Client: A tyrosine in a loop stands out at this site on my target, the DprA winged helix domain-containing protein from Breoghania sp. L-A4.

The target sequence is MRPRILTDQRAPRRALERNATSVLAGLADLYAAHPGGITAAVLIAAHGLHLRSASIVLIELVVSRQVAFHATPQGYVTAVWPLDALPPMGADERTLLRLVATEVRAGPVSIDRLATVSAVSRSVTAVLASRLAVKGVLSLVETRSGRTVQITERYRDAR

My starting minibinder is MDEKIEKILKKLFGTYDEAFVLENGGEFVVYVRKDGKLYLVFIPKDEDGDPDEYDYEVEEYDLDQ

Predicted complex (target, then binder):
Amino acid sequence: MRPRILTDQRAPRRALERNATSVLAGLADLYAAHPGGITAAVLIAAHGLHLRSASIVLIELVVSRQVAFHATPQGYVTAVWPLDALPPMGADERTLLRLVATEVRAGPVSIDRLATVSAVSRSVTAVLASRLAVKGVLSLVETRSGRTVQITERYRDAR
Amino acid sequence: MDEKIEKILKKLFGTYDEAFVLENGGEFVVYVRKDGKLYLVFIPKDEDGDPDEYDYEVEEYDLDQ
């Protein structure tokens, strides 16, 4: 078995640039419609791109650092979203984030306080906070009086 | 990076400056930068959904044109 090597350099660079510009310009609207992130399939549907063309546009945006992304444990990118937007998150995580934003007006808020206010168990609250910390949305600090959370500087003004 | 994708990249390029993998639902698309040149490696999935070590395509990606 031998690999095929394609040496034709007349690939439509201008079409790539137009497609990438168009996708970036509308990315916030696409993300609002696709809160799990923008996949190749979303680009096929939204921009009429073929699968490989959509893939190349996504790669270009990632490599040029114009979008945020999350990789699988194997290191594969499957979706992107706007750099300054909150990452994709589940409904429970978003509910907790809204509660944290409400409660932190005077400083970091404890997991115990969040659990009490939301009427959600302390253990579930801690799991959701940890998930948001892995995503870089919250920071968790262990203190003598317990674990507290704060919204990270990057996302302090995100809604 | 998947061990099979690393094996393909080592075979094709030996070493490289940067590599990046996108999984698009149908295949793996690997961006590779080496010595100021860019390559795309299109790796189909095998029967188990893993990268196919033996049936891939390579395309040079021209940034300046």

How do they meet?

Consultant: That tyrosine, Y76, touches several binder residues, and neighboring V77 pairs with the backbone of the binder's first strand. The binder's sheet also covers a target helix bearing L51, R52, S55, I56 and I59. All structures and changes in binding here are predictions, not measurements. Each mutant is compared with the template, the best design so far.

Client: What does G25->E do to the binder?

Consultant: The predicted effect is neutral, so the template stands. Neither glycine nor glutamate at this loop position keeps a steady contact with the target.

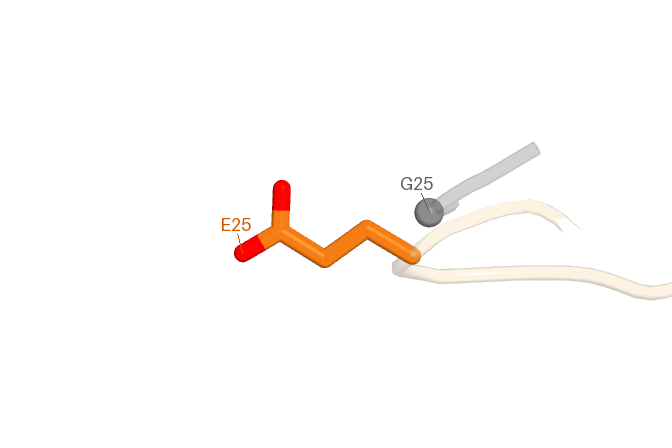
G25->E has no target residue near enough to draw; close-ups show old side chains in gray, new ones in orange and target residues in blue. Each close-up shows one of several predicted models, with close polar atoms joined by dashes; only those that persist from model to model count as bonds in the text.

Client: And L22->N/N24->W/E27->L?

Consultant: The calculation strongly disfavors it and finds no reliable binding arrangement. In the template, L22 rests against the target's S55, L58, I59 and V77, N24 hydrogen-bonds to S55, and E27 forms a salt bridge with R52. Each replacement changes that chemistry, so the blame cannot be divided.

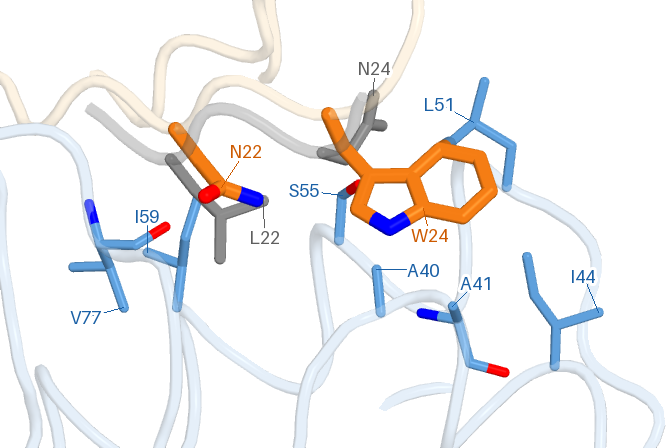
L22->N/N24->W, with target L51, S55, I59 and V77.

Client: How about E23->L/D55->Q/L63->Y?

Consultant: It is predicted to be very damaging, with no dependable placement on the target. Binder E23 lay against Y76 and paired with V77 through its backbone, while D55 and L63 only grazed the target. Those contacts don't identify a cause.

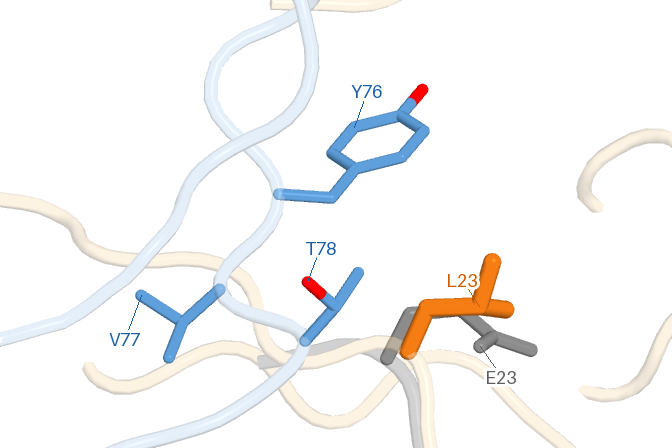
E23->L, with target Y76, V77 and T78.

Client: What about V29->W/L63->Y?

Consultant: The predicted effect is strongly negative, and the complex cannot be modelled with confidence. V29 sits on the binder's second strand against the target's S55 and I59. Tryptophan may be too bulky there, though L63->Y could also contribute.

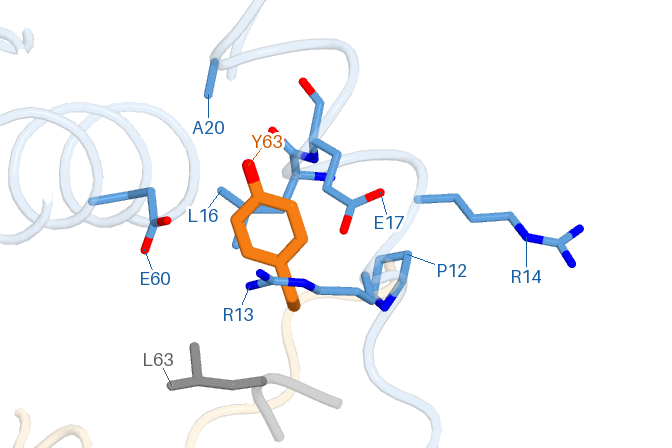
L63->Y laid onto the template's pose, with target R13, L16, E17 and E60.

Client: And A19->L/G26->R/L63->P?

Consultant: This mutant is favored by the calculation and becomes the template. In a binder loop, R26 reaches the target's L51, which glycine did not, perhaps using its long aliphatic stem. L19 makes no steady contact, and P63 brushes the target's E17 where leucine brushed R13. No single mutation can take the credit.

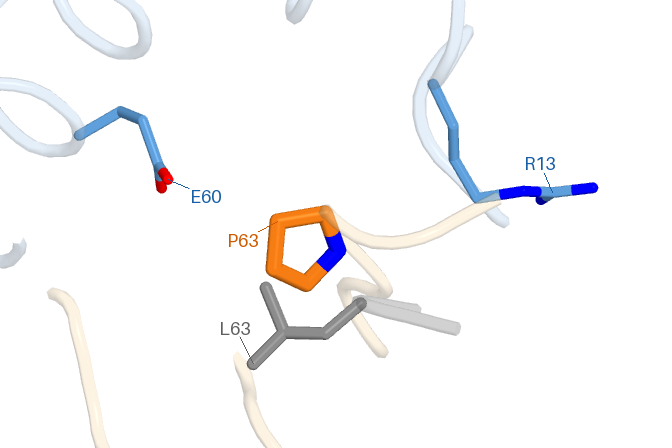
L63->P, with target R13 and E60.

Client: What happens with V21->I?

Consultant: It is predicted to be advantageous, and it is carried forward. Like valine, isoleucine lies against the target's Y76 and makes backbone hydrogen bonds with V77, but it adds backbone pairing with G75. A slightly larger branched side chain may seat the binder's first strand better.

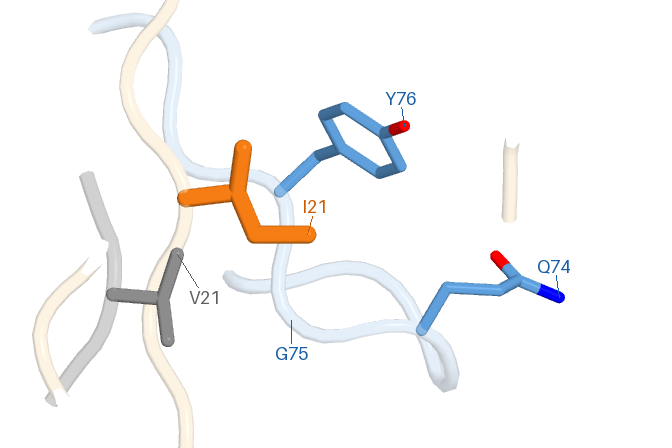
V21->I, with target Q74, G75 and Y76.

Client: How does N24->H/F42->I/D62->N fare?

Consultant: The calculation disfavors it heavily. H24 touches the target's A40, A41 and L51 but lacks asparagine's hydrogen bond to S55. I42 keeps contact with R52 and loses I56, while N62 gives up a backbone hydrogen bond to R13. Any of these losses could matter.

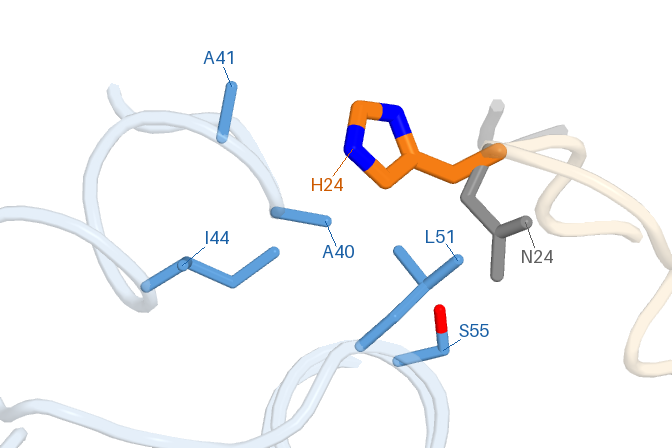
N24->H, with target A40, A41, L51 and S55.

Client: And L40->Y?

Consultant: It is predicted to be tolerated, without gain, so leucine stays. On the binder's third strand, tyrosine preserves the contacts with the target's I56 and I59 and adds a hydrogen bond to E60. That bond may merely replace bonds to water.

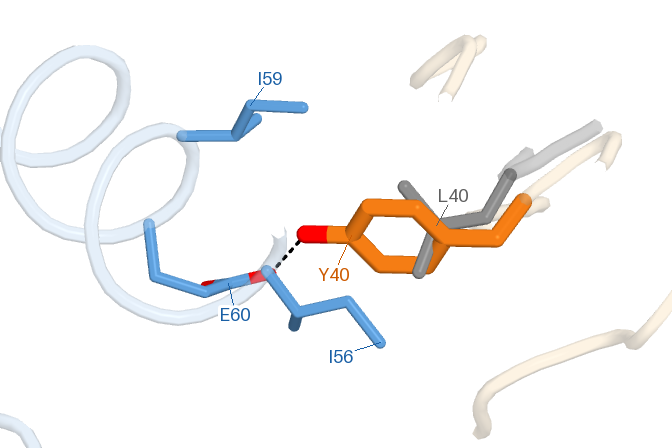
L40->Y, with target I56, I59 and E60.

Client: What about N24->R?

Consultant: Its predicted effect is severely negative, leaving no trustworthy pose. Asparagine fits against the target's L51 while hydrogen-bonding to S55. Since this mutation comes alone, the position clearly matters to the prediction. A long, charged side chain probably cannot reproduce that close fit.

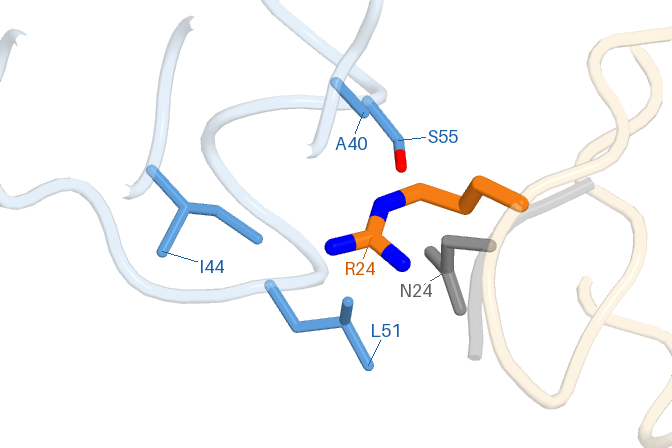
N24->R, with target A40, I44, L51 and S55.

Client: And K11->Y/L22->F/N24->P?

Consultant: This one is disfavored by the calculation. Y11 settles against the target's M1, and F22 adds V62 and V77 to leucine's contacts with L58 and I59. P24 touches L51 and S55 but loses the hydrogen bond. The extra hydrophobic contact may not repay that loss, or phenylalanine may crowd the strand.

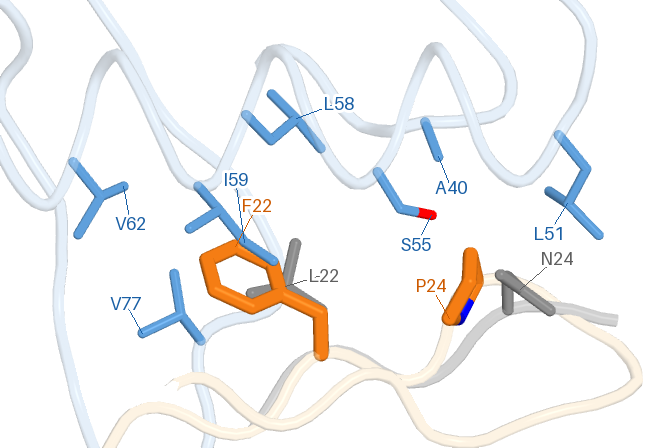
L22->F/N24->P, with target L51, S55, L58, I59, V62 and V77.

Client: What does L12->I/Y31->F change?

Consultant: The predicted effect is negligible, and the template is kept. Binder position 12 has no steady target contact either way. F31 covers the target's I59 and V63 just as tyrosine does, suggesting that the hydroxyl contributes little.

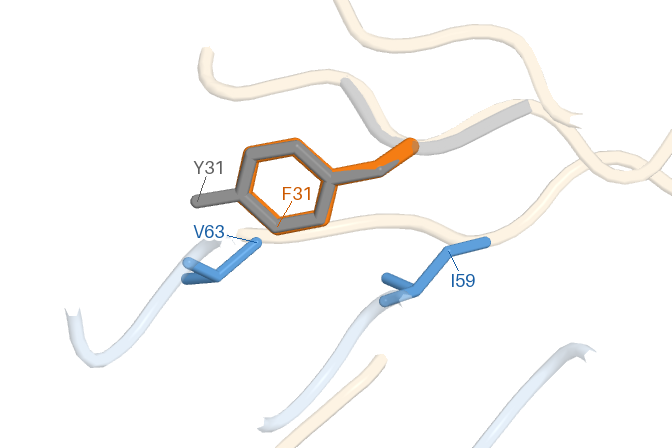
Y31->F, with target I59 and V63.

Client: How about L22->V/D64->N?

Consultant: The predicted effect is positive, and both mutations enter the template. V22 retains the target's L58 and I59 and adds S55, while neighboring I21 gains contact with G75. Valine suits strands and may let this one sit closer. Binder position 64 makes no steady contact before or after, but its contribution cannot be excluded.

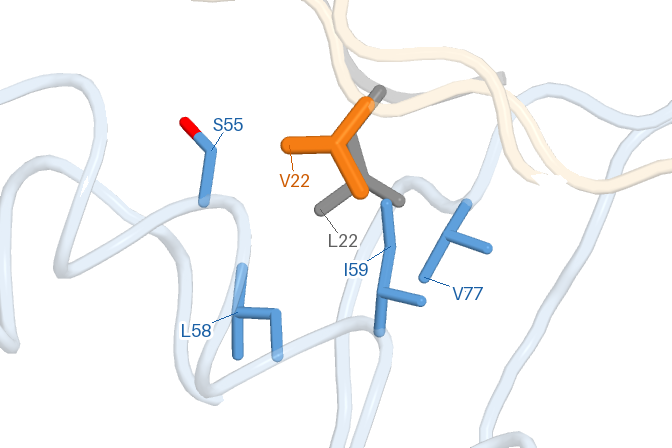
L22->V, with target S55, L58, I59 and V77.

Client: And M1->F/I5->Y/L19->Q?

Consultant: The mutant is predicted to be damaging. Binder M1 rested on the target's Q74, whereas F1 only skims Y76. Position 5 stays marginal. Q19 gains a hydrogen bond to the Q74 backbone, apparently too little to offset the other changes.

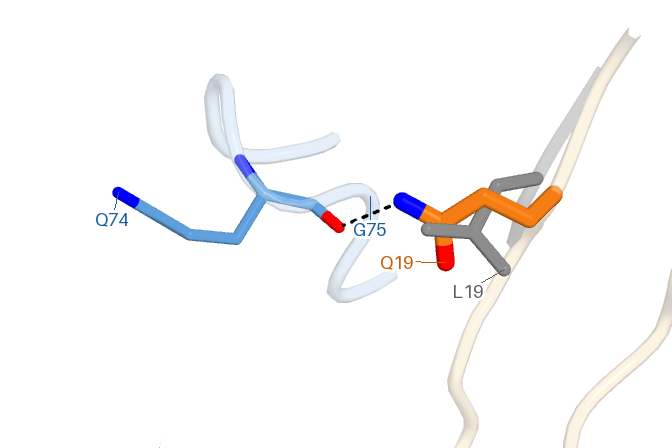
L19->Q, with target Q74 and G75.

Client: What of F20->K/R26->E/F42->L?

Consultant: The calculation disfavors it. Binder F20 occupies a hydrophobic patch formed by the target's V62, F69, A71 and V77; lysine loses A71 and brings a charge. E26 still touches L51, while L42 trades I56 for L6. Binder L40 also loses I59, and E57 loses its salt bridge to R52, so several causes are plausible.

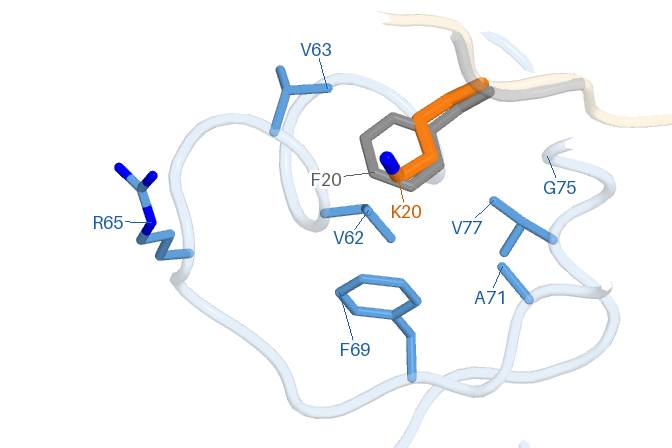
F20->K, with target V62, F69, A71 and V77.

Client: And I21->M/F42->L/D55->L?

Consultant: The predicted effect is sharply negative. M21 keeps isoleucine's contacts with the target, and position 55 loses only a glancing one. L42 fails to reach the target's I56, and binder L40 again parts from I59. That points toward the missing ring, although methionine's weaker strand preference could matter too.

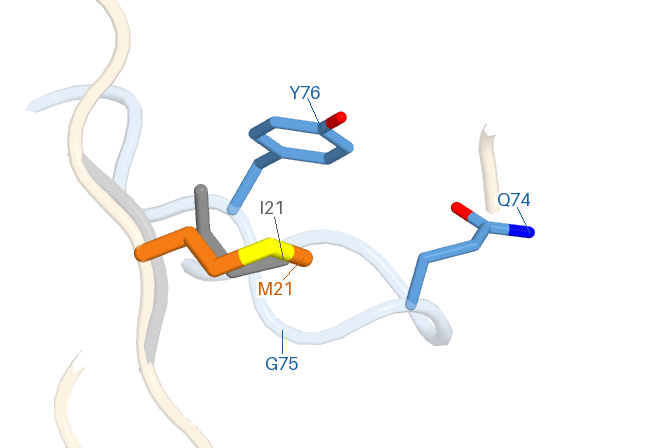
I21->M, with target Q74, G75 and Y76.

Client: How does F42->D/P63->Y do?

Consultant: It is predicted to be damaging, and the binder shifts. D42 forms a salt bridge with the target's R52, but binder E57 loses its own, and the I56 contact disappears. Y63 lacks proline's backbone hydrogen bond to R13. The new charge pair seems a poor exchange.

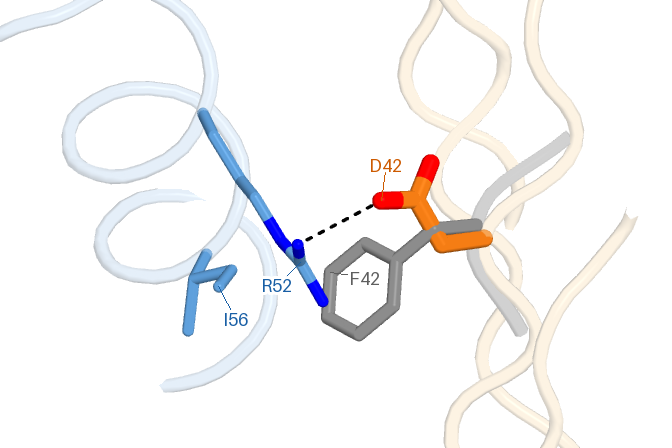
F42->D, with target R52 and I56.

Client: And I21->K/G25->S/F42->Q?

Consultant: It is strongly disfavored by the calculation. K21 preserves the strand pairing and adds a hydrogen bond to the target's Q74 backbone, and S25, like glycine, only brushes L51. Q42 loses I56, and binder L40 loses I59. Thinner hydrophobic coverage of the helix is a plausible cause, but is not isolated.

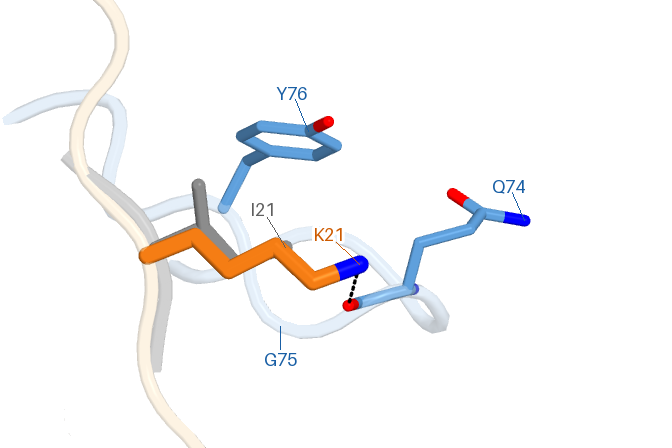
I21->K, with target Q74, G75 and Y76.

Client: Which design comes out best overall?

Consultant: The template carrying A19->L/V21->I/L22->V/G26->R/L63->P/D64->N. It is far more favored by the calculation than the starting design, and its interface is confidently modelled.

Its sequence is MDEKIEKILKKLFGTYDELFIVENGREFVVYVRKDGKLYLVFIPKDEDGDPDEYDYEVEEYDPNQ

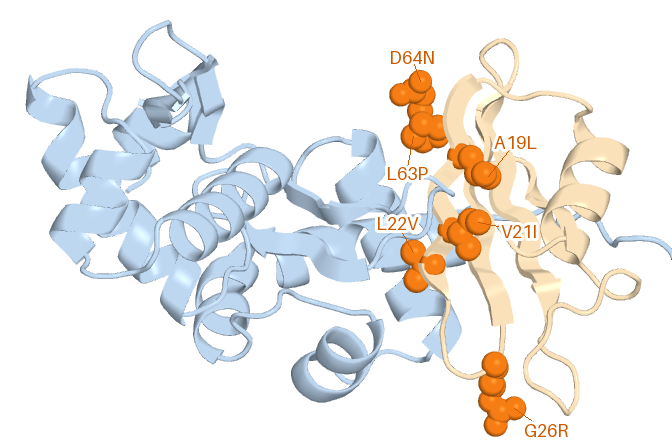
The final complex, with the target pale blue, the binder pale orange and side chains that differ from the start as orange spheres.

Client: So what does this target want from a binder?

Consultant: The predictions favor a strand paired with the target's G75 and V77, with isoleucine at binder position 21 against Y76. Flanking it, F20 fills the hydrophobic patch around the target's F69, and compact V22 meets L58 and I59. Binder N24 supplies a short polar side chain for the target's S55, while E27 and E57 complement R52.

Over the target's helix they favor hydrophobic coverage: valine at binder position 29, tyrosine or phenylalanine at 31, leucine or tyrosine at 40, and phenylalanine at 42. Every mutant replacing F42 loses the target's I56 and fares worse, though each carries other mutations.

Avoid arginine at binder position 24 and, less certainly, other replacements there, bulk at 22 or 29, and charge at 20 or 21. An added hydrogen bond or salt bridge does not by itself ensure better predicted binding.